# An antibody Fv against cyclin-dependent kinase inhibitor 3

A histidine in a loop just past the end of a helix was the landmark of this site on cyclin-dependent kinase inhibitor 3 from Percomorphaceae. All structures and outcomes here were computed, and none was checked by experiment.

Target: MRSDQFDSSSEDDDVGKEEEMPLDISWVPLSEVGSSQFVGICSLPGCRYKDIRRSVHKDVEELHNQGVQDVFVLCTRGELSKYRVPSLLEVYQQKGLSVHHMPFPDGEAPPLEQCGRILDELQRSLEANRRTLIHCYGGLGRSALITACLLIQLSVTMTANEAINILRAHRGHGAIQTVKQYNFLHEFRESYAAYQESREVHTERSVSR

Starting Fv: VH: EVQLVQSGAEVKKPGESLKISCKGSGYTFTDYDMHWVRQAPGQRLEWMGSIYVGTGSPAYNQKFKDRFVFSLDTSVSTAYLQISSLKAEDTAVYYCARSSSGKLNYWGQGTTVTVSS VL: DIQMTQSPSSVSASVGDRVTITCSASQGGYGVLNWYQQKPGKAPKLLIYHTSNLHSGVPSRFSGSGSGTDFTLTISSLQPEDFATYYCQYIYSVVATFGGGTKLEIK

Backbone model:
Amino acid sequence: MRSDQFDSSSEDDDVGKEEEMPLDISWVPLSEVGSSQFVGICSLPGCRYKDIRRSVHKDVEELHNQGVQDVFVLCTRGELSKYRVPSLLEVYQQKGLSVHHMPFPDGEAPPLEQCGRILDELQRSLEANRRTLIHCYGGLGRSALITACLLIQLSVTMTANEAINILRAHRGHGAIQTVKQYNFLHEFRESYAAYQESREVHTERSVSR
Amino acid sequence: EVQLVQSGAEVKKPGESLKISCKGSGYTFTDYDMHWVRQAPGQRLEWMGSIYVGTGSPAYNQKFKDRFVFSLDTSVSTAYLQISSLKAEDTAVYYCARSSSGKLNYWGQGTTVTVSS
Amino acid sequence: DIQMTQSPSSVSASVGDRVTITCSASQGGYGVLNWYQQKPGKAPKLLIYHTSNLHSGVPSRFSGSGSGTDFTLTISSLQPEDFATYYCQYIYSVVATFGGGTKLEIK
Repeated sequence: MRSDQFDSSSEDDDVGKEEEMPLDISWVPLSEVGSSQFVGICSLPGCRYKDIRRSVHKDVEELHNQGVQDVFVLCTRGELSKYRVPSLLEVYQQKGLSVHHMPFPDGEAPPLEQCGRILDELQRSLEANRRTLIHCYGGLGRSALITACLLIQLSVTMTANEAINILRAHRGHGAIQTVKQYNFLHEFRESYAAYQESREVHTERSVSR
Repeated sequence: EVQLVQSGAEVKKPGESLKISCKGSGYTFTDYDMHWVRQAPGQRLEWMGSIYVGTGSPAYNQKFKDRFVFSLDTSVSTAYLQISSLKAEDTAVYYCARSSSGKLNYWGQGTTVTVSS
Repeated sequence: DIQMTQSPSSVSASVGDRVTITCSASQGGYGVLNWYQQKPGKAPKLLIYHTSNLHSGVPSRFSGSGSGTDFTLTISSLQPEDFATYYCQYIYSVVATFGGGTKLEIK
């Protein structure tokens, strides 16, 4: 049986040093790539790690008050426990938010198949005119990477460098954090197109009876 | 509570060097960009550049590439602006500011630098 | 390099007036535009971020609008504490550019 290191006394009994400022949400406009929608990016709501002392209920209430309807969570359950907010997904559900838990490891890029699933769900939420938020731990690596991939998908002229520059304007210099993520993004258009073509060929060849 | 506290006023002669400190508190110092902004007496705000504290990666306005160096000591949550070979035209107030989501929402109190013969 | 043209450079107005300040970027589309207020001897303070979002604690008489290259800060009913210098700031990638400033003075 695995023991959870969550310190419940930090959330329930001691609120004296909680962060009072709202989450810092970047609403990235999609208008320059042909959509009237926005994608919101922030750091992990309710995080209580090292010097960070956020309230999960206060943060989720703020997201609800800003009209957020869909939340894409890229942190693993292990990360939610490590960052002392293991209840996050359940708190989202209790507040009536649609939760898309689509994790991949910190500092990594997702496999193209998983990237495609994340992008498809994101685009469905946006096409349904739903106010959509994506976050990881810092809102600088994984969340920025997925948002940059979305920009590239929405516009045939969007380059990886332009997407990085947009995310850095909205999140700062630390947006796109690792060489692996940087390289994934620079290769994304070509790699994803090749992946989709390979799937179509295999699907047609596998039909024989 | 987020605070940025800068070192005190400096009076210098041309050719000297100085180092302005900016100590951050109330947040995870390594998660944000630190910006430096200059304002000469009676003049507009001038963006000098920034440094991502997480990696120490600086970005300079081309005007300030030569004599201006950004550095960090993360062990004491402090950013530094070093100015070498001071000129009279370096007389200004120098601000540090922490950026969050593409905005400068926390500013230091400013450090007044006077360079006169 | 992106140039910011801010106008007017100064404006003289009375309490209760509506004041409009504009900024134009030499290039645009993907950047972030913010507005700051600065009083003499003080650090600037954020008013409006990302074109139209009111920073926490800023009175609702302040508003921002714009798109592409053209942006506007409006004060709907000027108050005595609003006499200050106002700056726009445009950010693309990690590069920021301030406008030249607008000094708002009592008439």

Numbering is sequential along each chain. Antibody residues are marked heavy or light, and all others belong to the target.

That histidine, His173, lay against heavy Asp33, heavy Tyr52 and light Val94. The light chain covered the preceding helix, while heavy CDR-H3 engaged Asp24. Each step was made on the incumbent, the best design so far, and compared with it.

## The helix face and Asp24

The first step put asparagine in place of light Tyr30 and leucine in place of light Ser93, and predicted binding was sharply reduced. The tyrosine had rested on Glu32, Met158 and Ile166. The serine had made backbone hydrogen bonds with Asn165 and Ala169 and a further bond to Asn165. No reliable pose emerged, so either a shrunken contact or crowding at the helix could have been responsible.

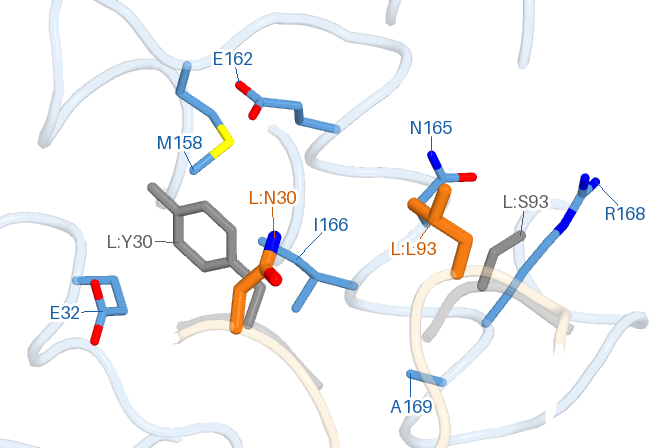
Light Asn30 and Leu93 overlaid on the earlier pose near Met158, Asn165 and Ile166, with old side chains gray, new ones orange and target residues blue. The close-ups each come from a single predicted structure, whose polar contacts are dashed; the text counts only contacts that most of the models share.

With threonine in place of heavy Ser100 and histidine in place of light Tyr30, predicted binding was essentially unchanged. The threonine touched Asp24 without the serine's hydrogen bond. The histidine kept the tyrosine's packing partners and added Glu162, suggesting that another aromatic ring could serve here. Neither edit was kept.

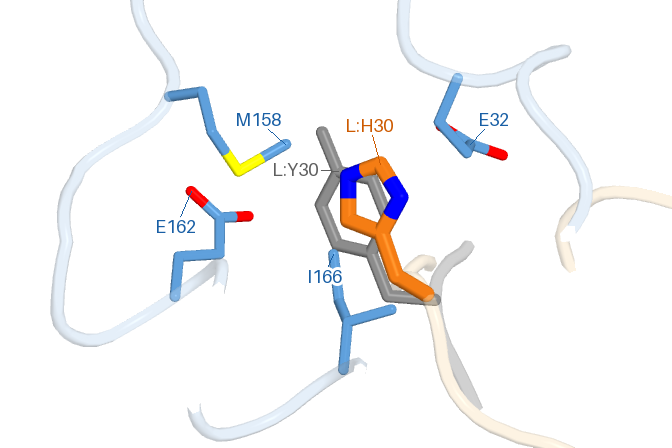
Histidine in place of light Tyr30, with Glu32, Met158, Glu162 and Ile166.

Aspartate in place of heavy Ser101, with tyrosine in place of light Ser93, scored far below the incumbent. Heavy Ser101 had hydrogen-bonded to Asp24 and Arg171. The variant could not be placed confidently, but a carboxylate might be repelled by Asp24, and a large ring might not fit so close to the helix.

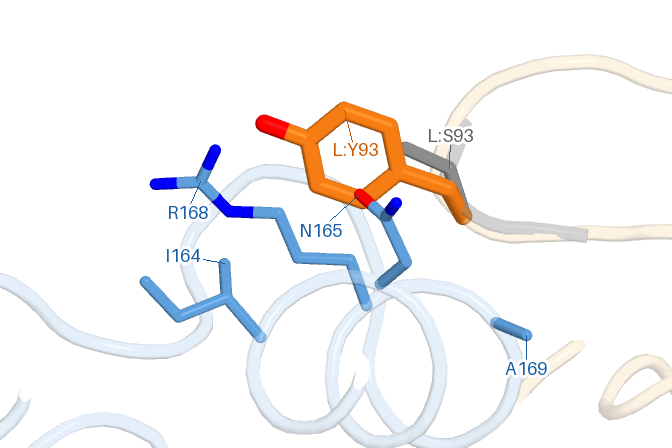
Tyrosine in place of light Ser93, superposed on the earlier pose by Asn165, Arg168 and Ala169.

Next came isoleucine in place of heavy Tyr106, again with tyrosine in place of light Ser93, and the design was predicted to bind much more weakly. Again there was no dependable pose. Heavy Tyr106 had only grazed Met21, so suspicion fell on light position 93, where every enlargement had accompanied a collapse, though never as a lone edit.

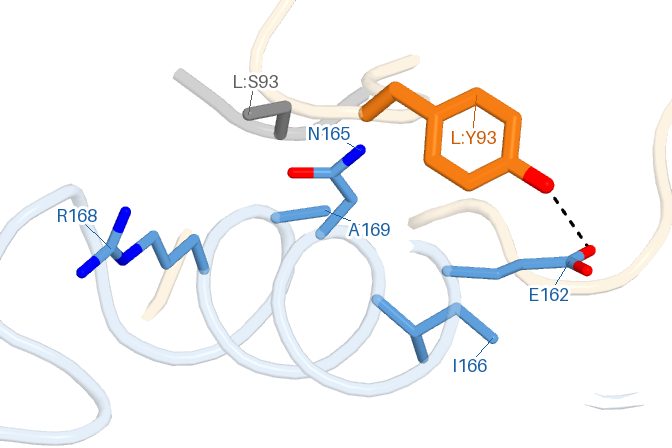
Tyrosine in place of light Ser93, with Asn165, Ile166, Arg168 and Ala169.

## The rim near Met21

Glycine in place of heavy Asp31 and tryptophan in place of heavy Tyr106 scored level with the incumbent and were dropped. Heavy position 31 had no lasting target contact either way, and the tryptophan lost the faint touch on Met21. Heavy Ser101 also lost its bond to Asp24, at no evident net cost.

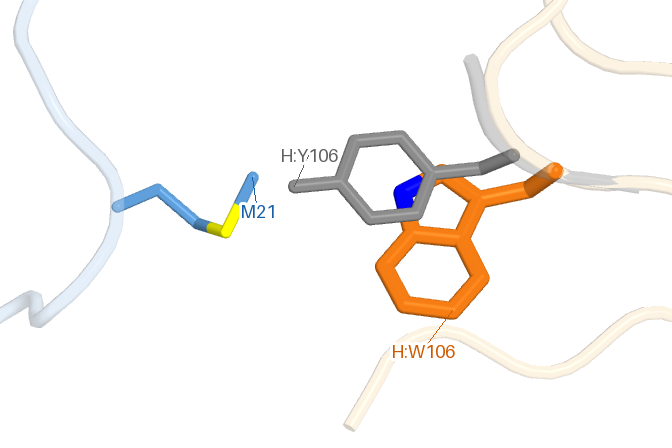
Tryptophan in place of heavy Tyr106, with Met21.

When lysine went in place of heavy Gly54 and glutamate in place of heavy Asn105, predicted binding was improved, and this design became the incumbent. Neither original residue had held a steady contact. The longer side chains just reached the target, the lysine at Gln177 and the glutamate at Met21. Such faint contacts did not explain the gain.

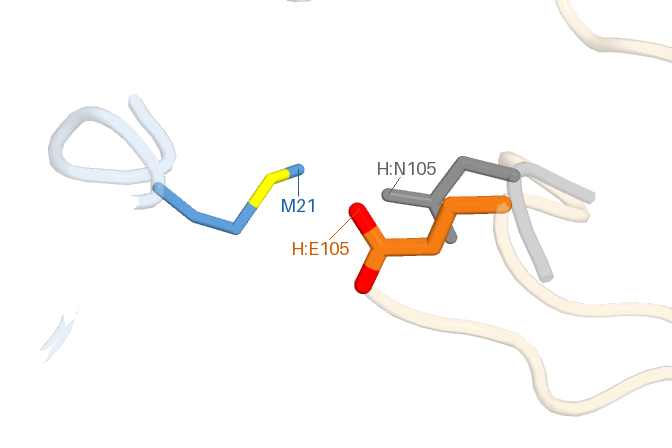
Glutamate in place of heavy Asn105, with Met21.

## The His173 loop and the light-chain contacts

Glycine in place of heavy Asp33, paired with tyrosine in place of light Ser56, was predicted to bind more weakly. The aspartate had lain against His173 and hydrogen-bonded to its backbone, and glycine did neither. The tyrosine kept the serine's contact with Met21 and added Pro22. Extra packing at the rim apparently could not repay the loss at the histidine.

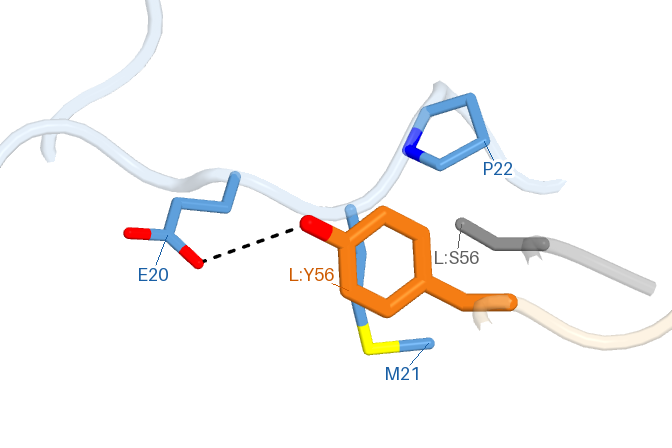
Tyrosine in place of light Ser56, with Glu20, Met21 and Pro22.

Threonine in place of heavy Tyr52 and arginine in place of light Tyr30 scored far below the incumbent. The heavy-chain ring had covered His173 and Gly174. The light-chain ring, besides its packing, had bonded to the backbone of Glu32 in the incumbent. No convincing pose remained, plausibly because neither replacement offered a broad aromatic face.

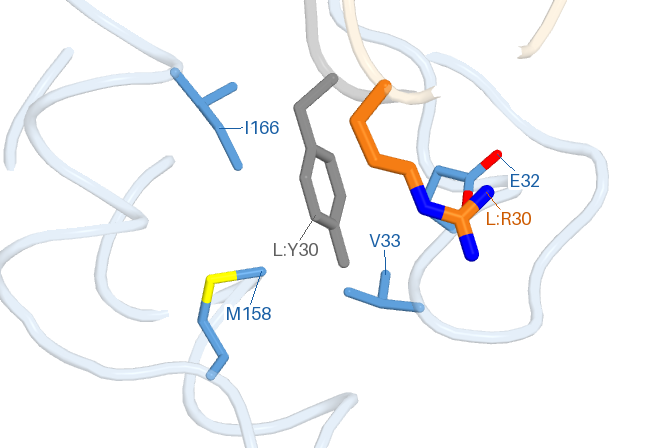
Arginine in place of light Tyr30, overlaid on the earlier pose with Glu32, Val33, Met158 and Ile166.

Asparagine in place of heavy Tyr27 and glutamate in place of heavy Asp33 left predicted binding about the same, and the incumbent stayed. A marginal touch on Asp51 disappeared, while the longer carboxylate preserved the packing and backbone bond at His173. Light His50 gained contact with His170, but heavy Ser50 lost its bond to His173, heavy Tyr52 left Gly174, and light Val94 left Arg168.

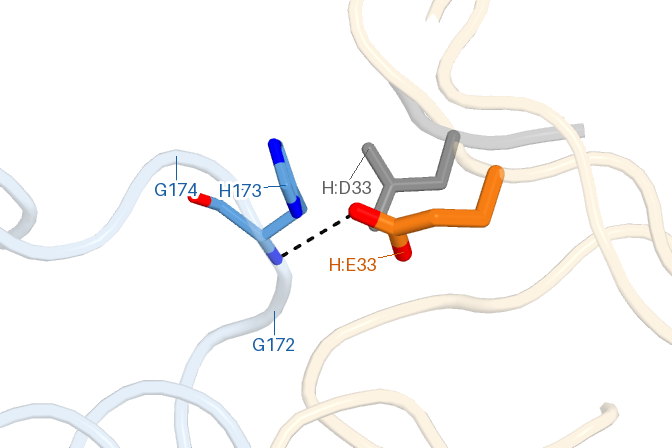
Glutamate in place of heavy Asp33, with Gly172, His173 and Gly174.

With threonine in place of heavy Asp33 and histidine in place of heavy Ser50, predicted binding was greatly reduced. Both original residues had hydrogen-bonded to His173, and the variant found no trustworthy pose. Threonine may have been too short to replace the carboxylate, or the new ring may have crowded the loop.

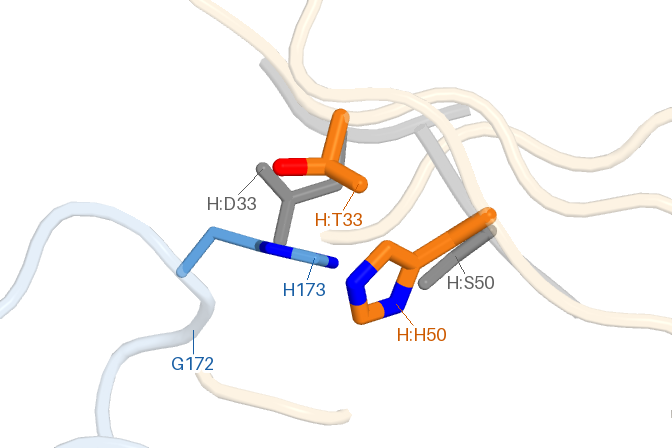
Heavy Thr33 and His50 superposed on the earlier pose beside Gly172 and His173.

Proline in place of heavy Thr55, together with threonine in place of light Val32, also scored far below the incumbent. The Fv was modelled in a different pose. Light position 32 left Ala169 and His170 for Gly96, and heavy position 55, previously without a steady contact, brushed Glu127 and Asn129. The proline might have distorted CDR-H2, though these contacts could not establish the cause.

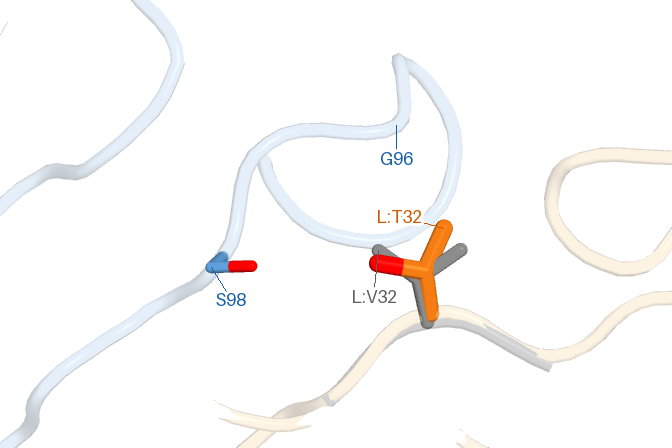
Threonine in place of light Val32, with the old binder laid onto the new pose near Gly96 and Ser98.

The design with histidine in place of heavy Asp33 and asparagine in place of light Gly29 was predicted to bind far more weakly. It yielded no credible pose. The glycine had only skimmed Glu32, so losing the carboxylate at His173 seemed the likelier cause, although replacing a glycine can also strain a loop.

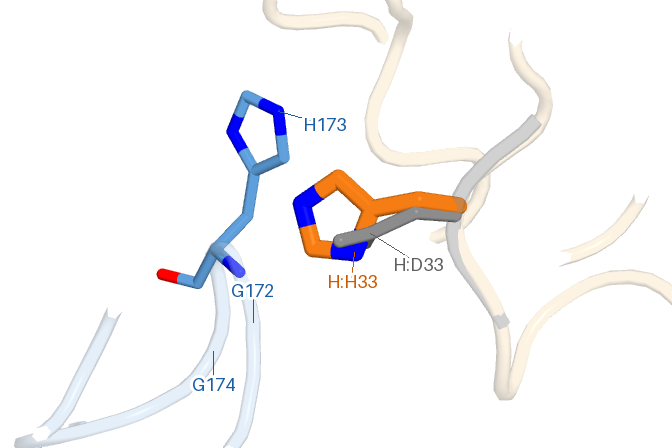
Histidine in place of heavy Asp33, overlaid on the earlier pose with Gly172, His173 and Gly174.

## The end of the helix

Predicted binding was reduced by threonine in place of light Val32 and histidine in place of light Tyr92. This time the threonine stayed on Ala169 and His170, so it did not by itself force the earlier change of pose. The histidine gave up the tyrosine's packing on Asn165 and only brushed Ala169, while light His50 picked up His170. The smaller ring, or a hydroxyl on a formerly nonpolar contact, could account for the decline.

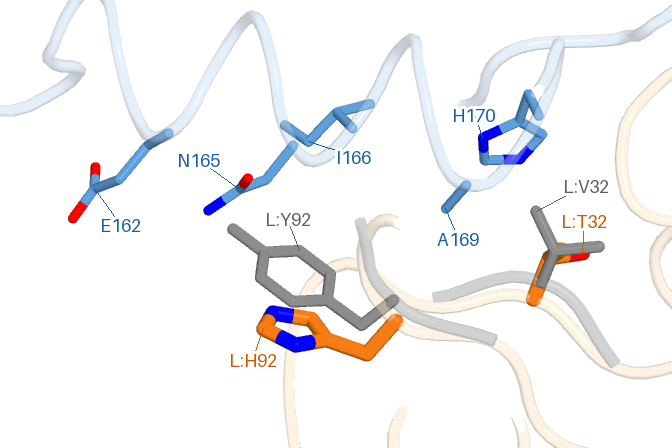
Light Thr32 and His92, with Asn165, Ile166, Ala169 and His170.

Glutamate in place of heavy Asp33 and asparagine in place of heavy Gly102 scored above the incumbent, and both were kept. The glutamate retained its hold on His173 and added packing on Gly172. Heavy Gly102 had only grazed Ala169, His170 and Gly172 in the incumbent, whereas the asparagine hydrogen-bonded to the backbone of Arg168 and Ala169. Light His50 moved from Ser26 to His170, and light Ile91 lost Ala169.

An amide suits the end of a helix, where backbone carbonyls often lack partners. Since the glutamate had brought no gain in its earlier pairing, the asparagine was the likelier contributor, but it was never tried alone.

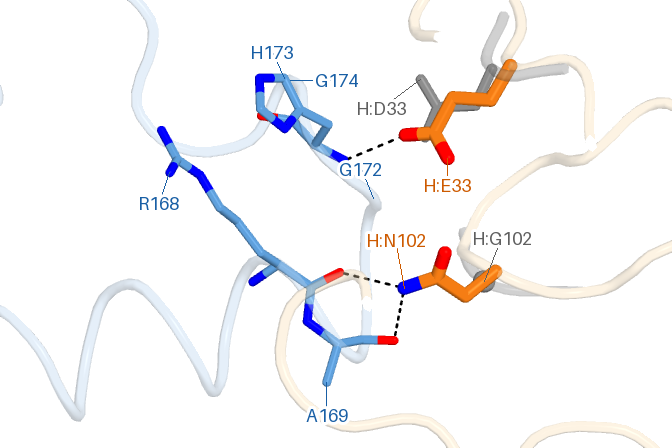
Heavy Glu33 and Asn102, with Arg168, Ala169, Gly172, His173 and Gly174.

## What the target asks of a binder

That last design was the best overall, with a confidently predicted interface, and it scored far above the start. It carried heavy Glu33, Lys54, Asn102 and Glu105, with the light chain unaltered.

Final Fv: VH: EVQLVQSGAEVKKPGESLKISCKGSGYTFTDYEMHWVRQAPGQRLEWMGSIYVKTGSPAYNQKFKDRFVFSLDTSVSTAYLQISSLKAEDTAVYYCARSSSNKLEYWGQGTTVTVSS VL: DIQMTQSPSSVSASVGDRVTITCSASQGGYGVLNWYQQKPGKAPKLLIYHTSNLHSGVPSRFSGSGSGTDFTLTISSLQPEDFATYYCQYIYSVVATFGGGTKLEIK

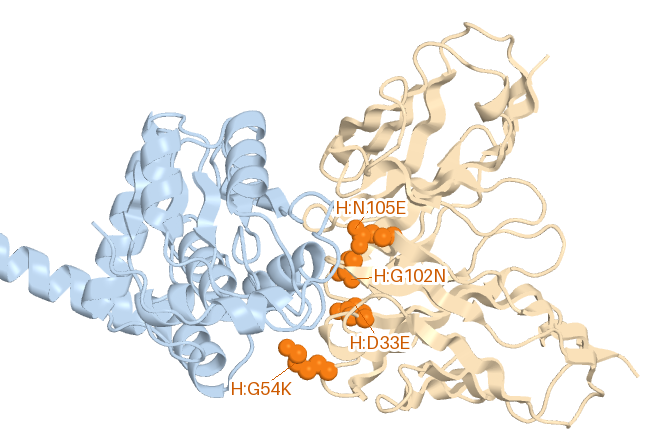
The final complex, with the target pale blue, the binder pale orange and side chains that differ from the start as orange spheres.

At the His173 loop, the predictions favored a carboxylate at heavy position 33 with heavy Tyr52 alongside. At the helix end they favored an amide at heavy position 102 that could reach the backbone. Asp24 was met by the hydroxyls of heavy Ser100 and Ser101 and a salt bridge from heavy Lys103. Along the helix, the preferred pattern was an aromatic ring at light position 30, with light Val32, light Tyr92 and the small light Ser93.

Because edits came in pairs, the warnings remained inferences. The predictions argued against bulk at light position 93, an added acid facing Asp24, removing the rings at light position 30 or heavy position 52, and giving up the carboxylate beside His173.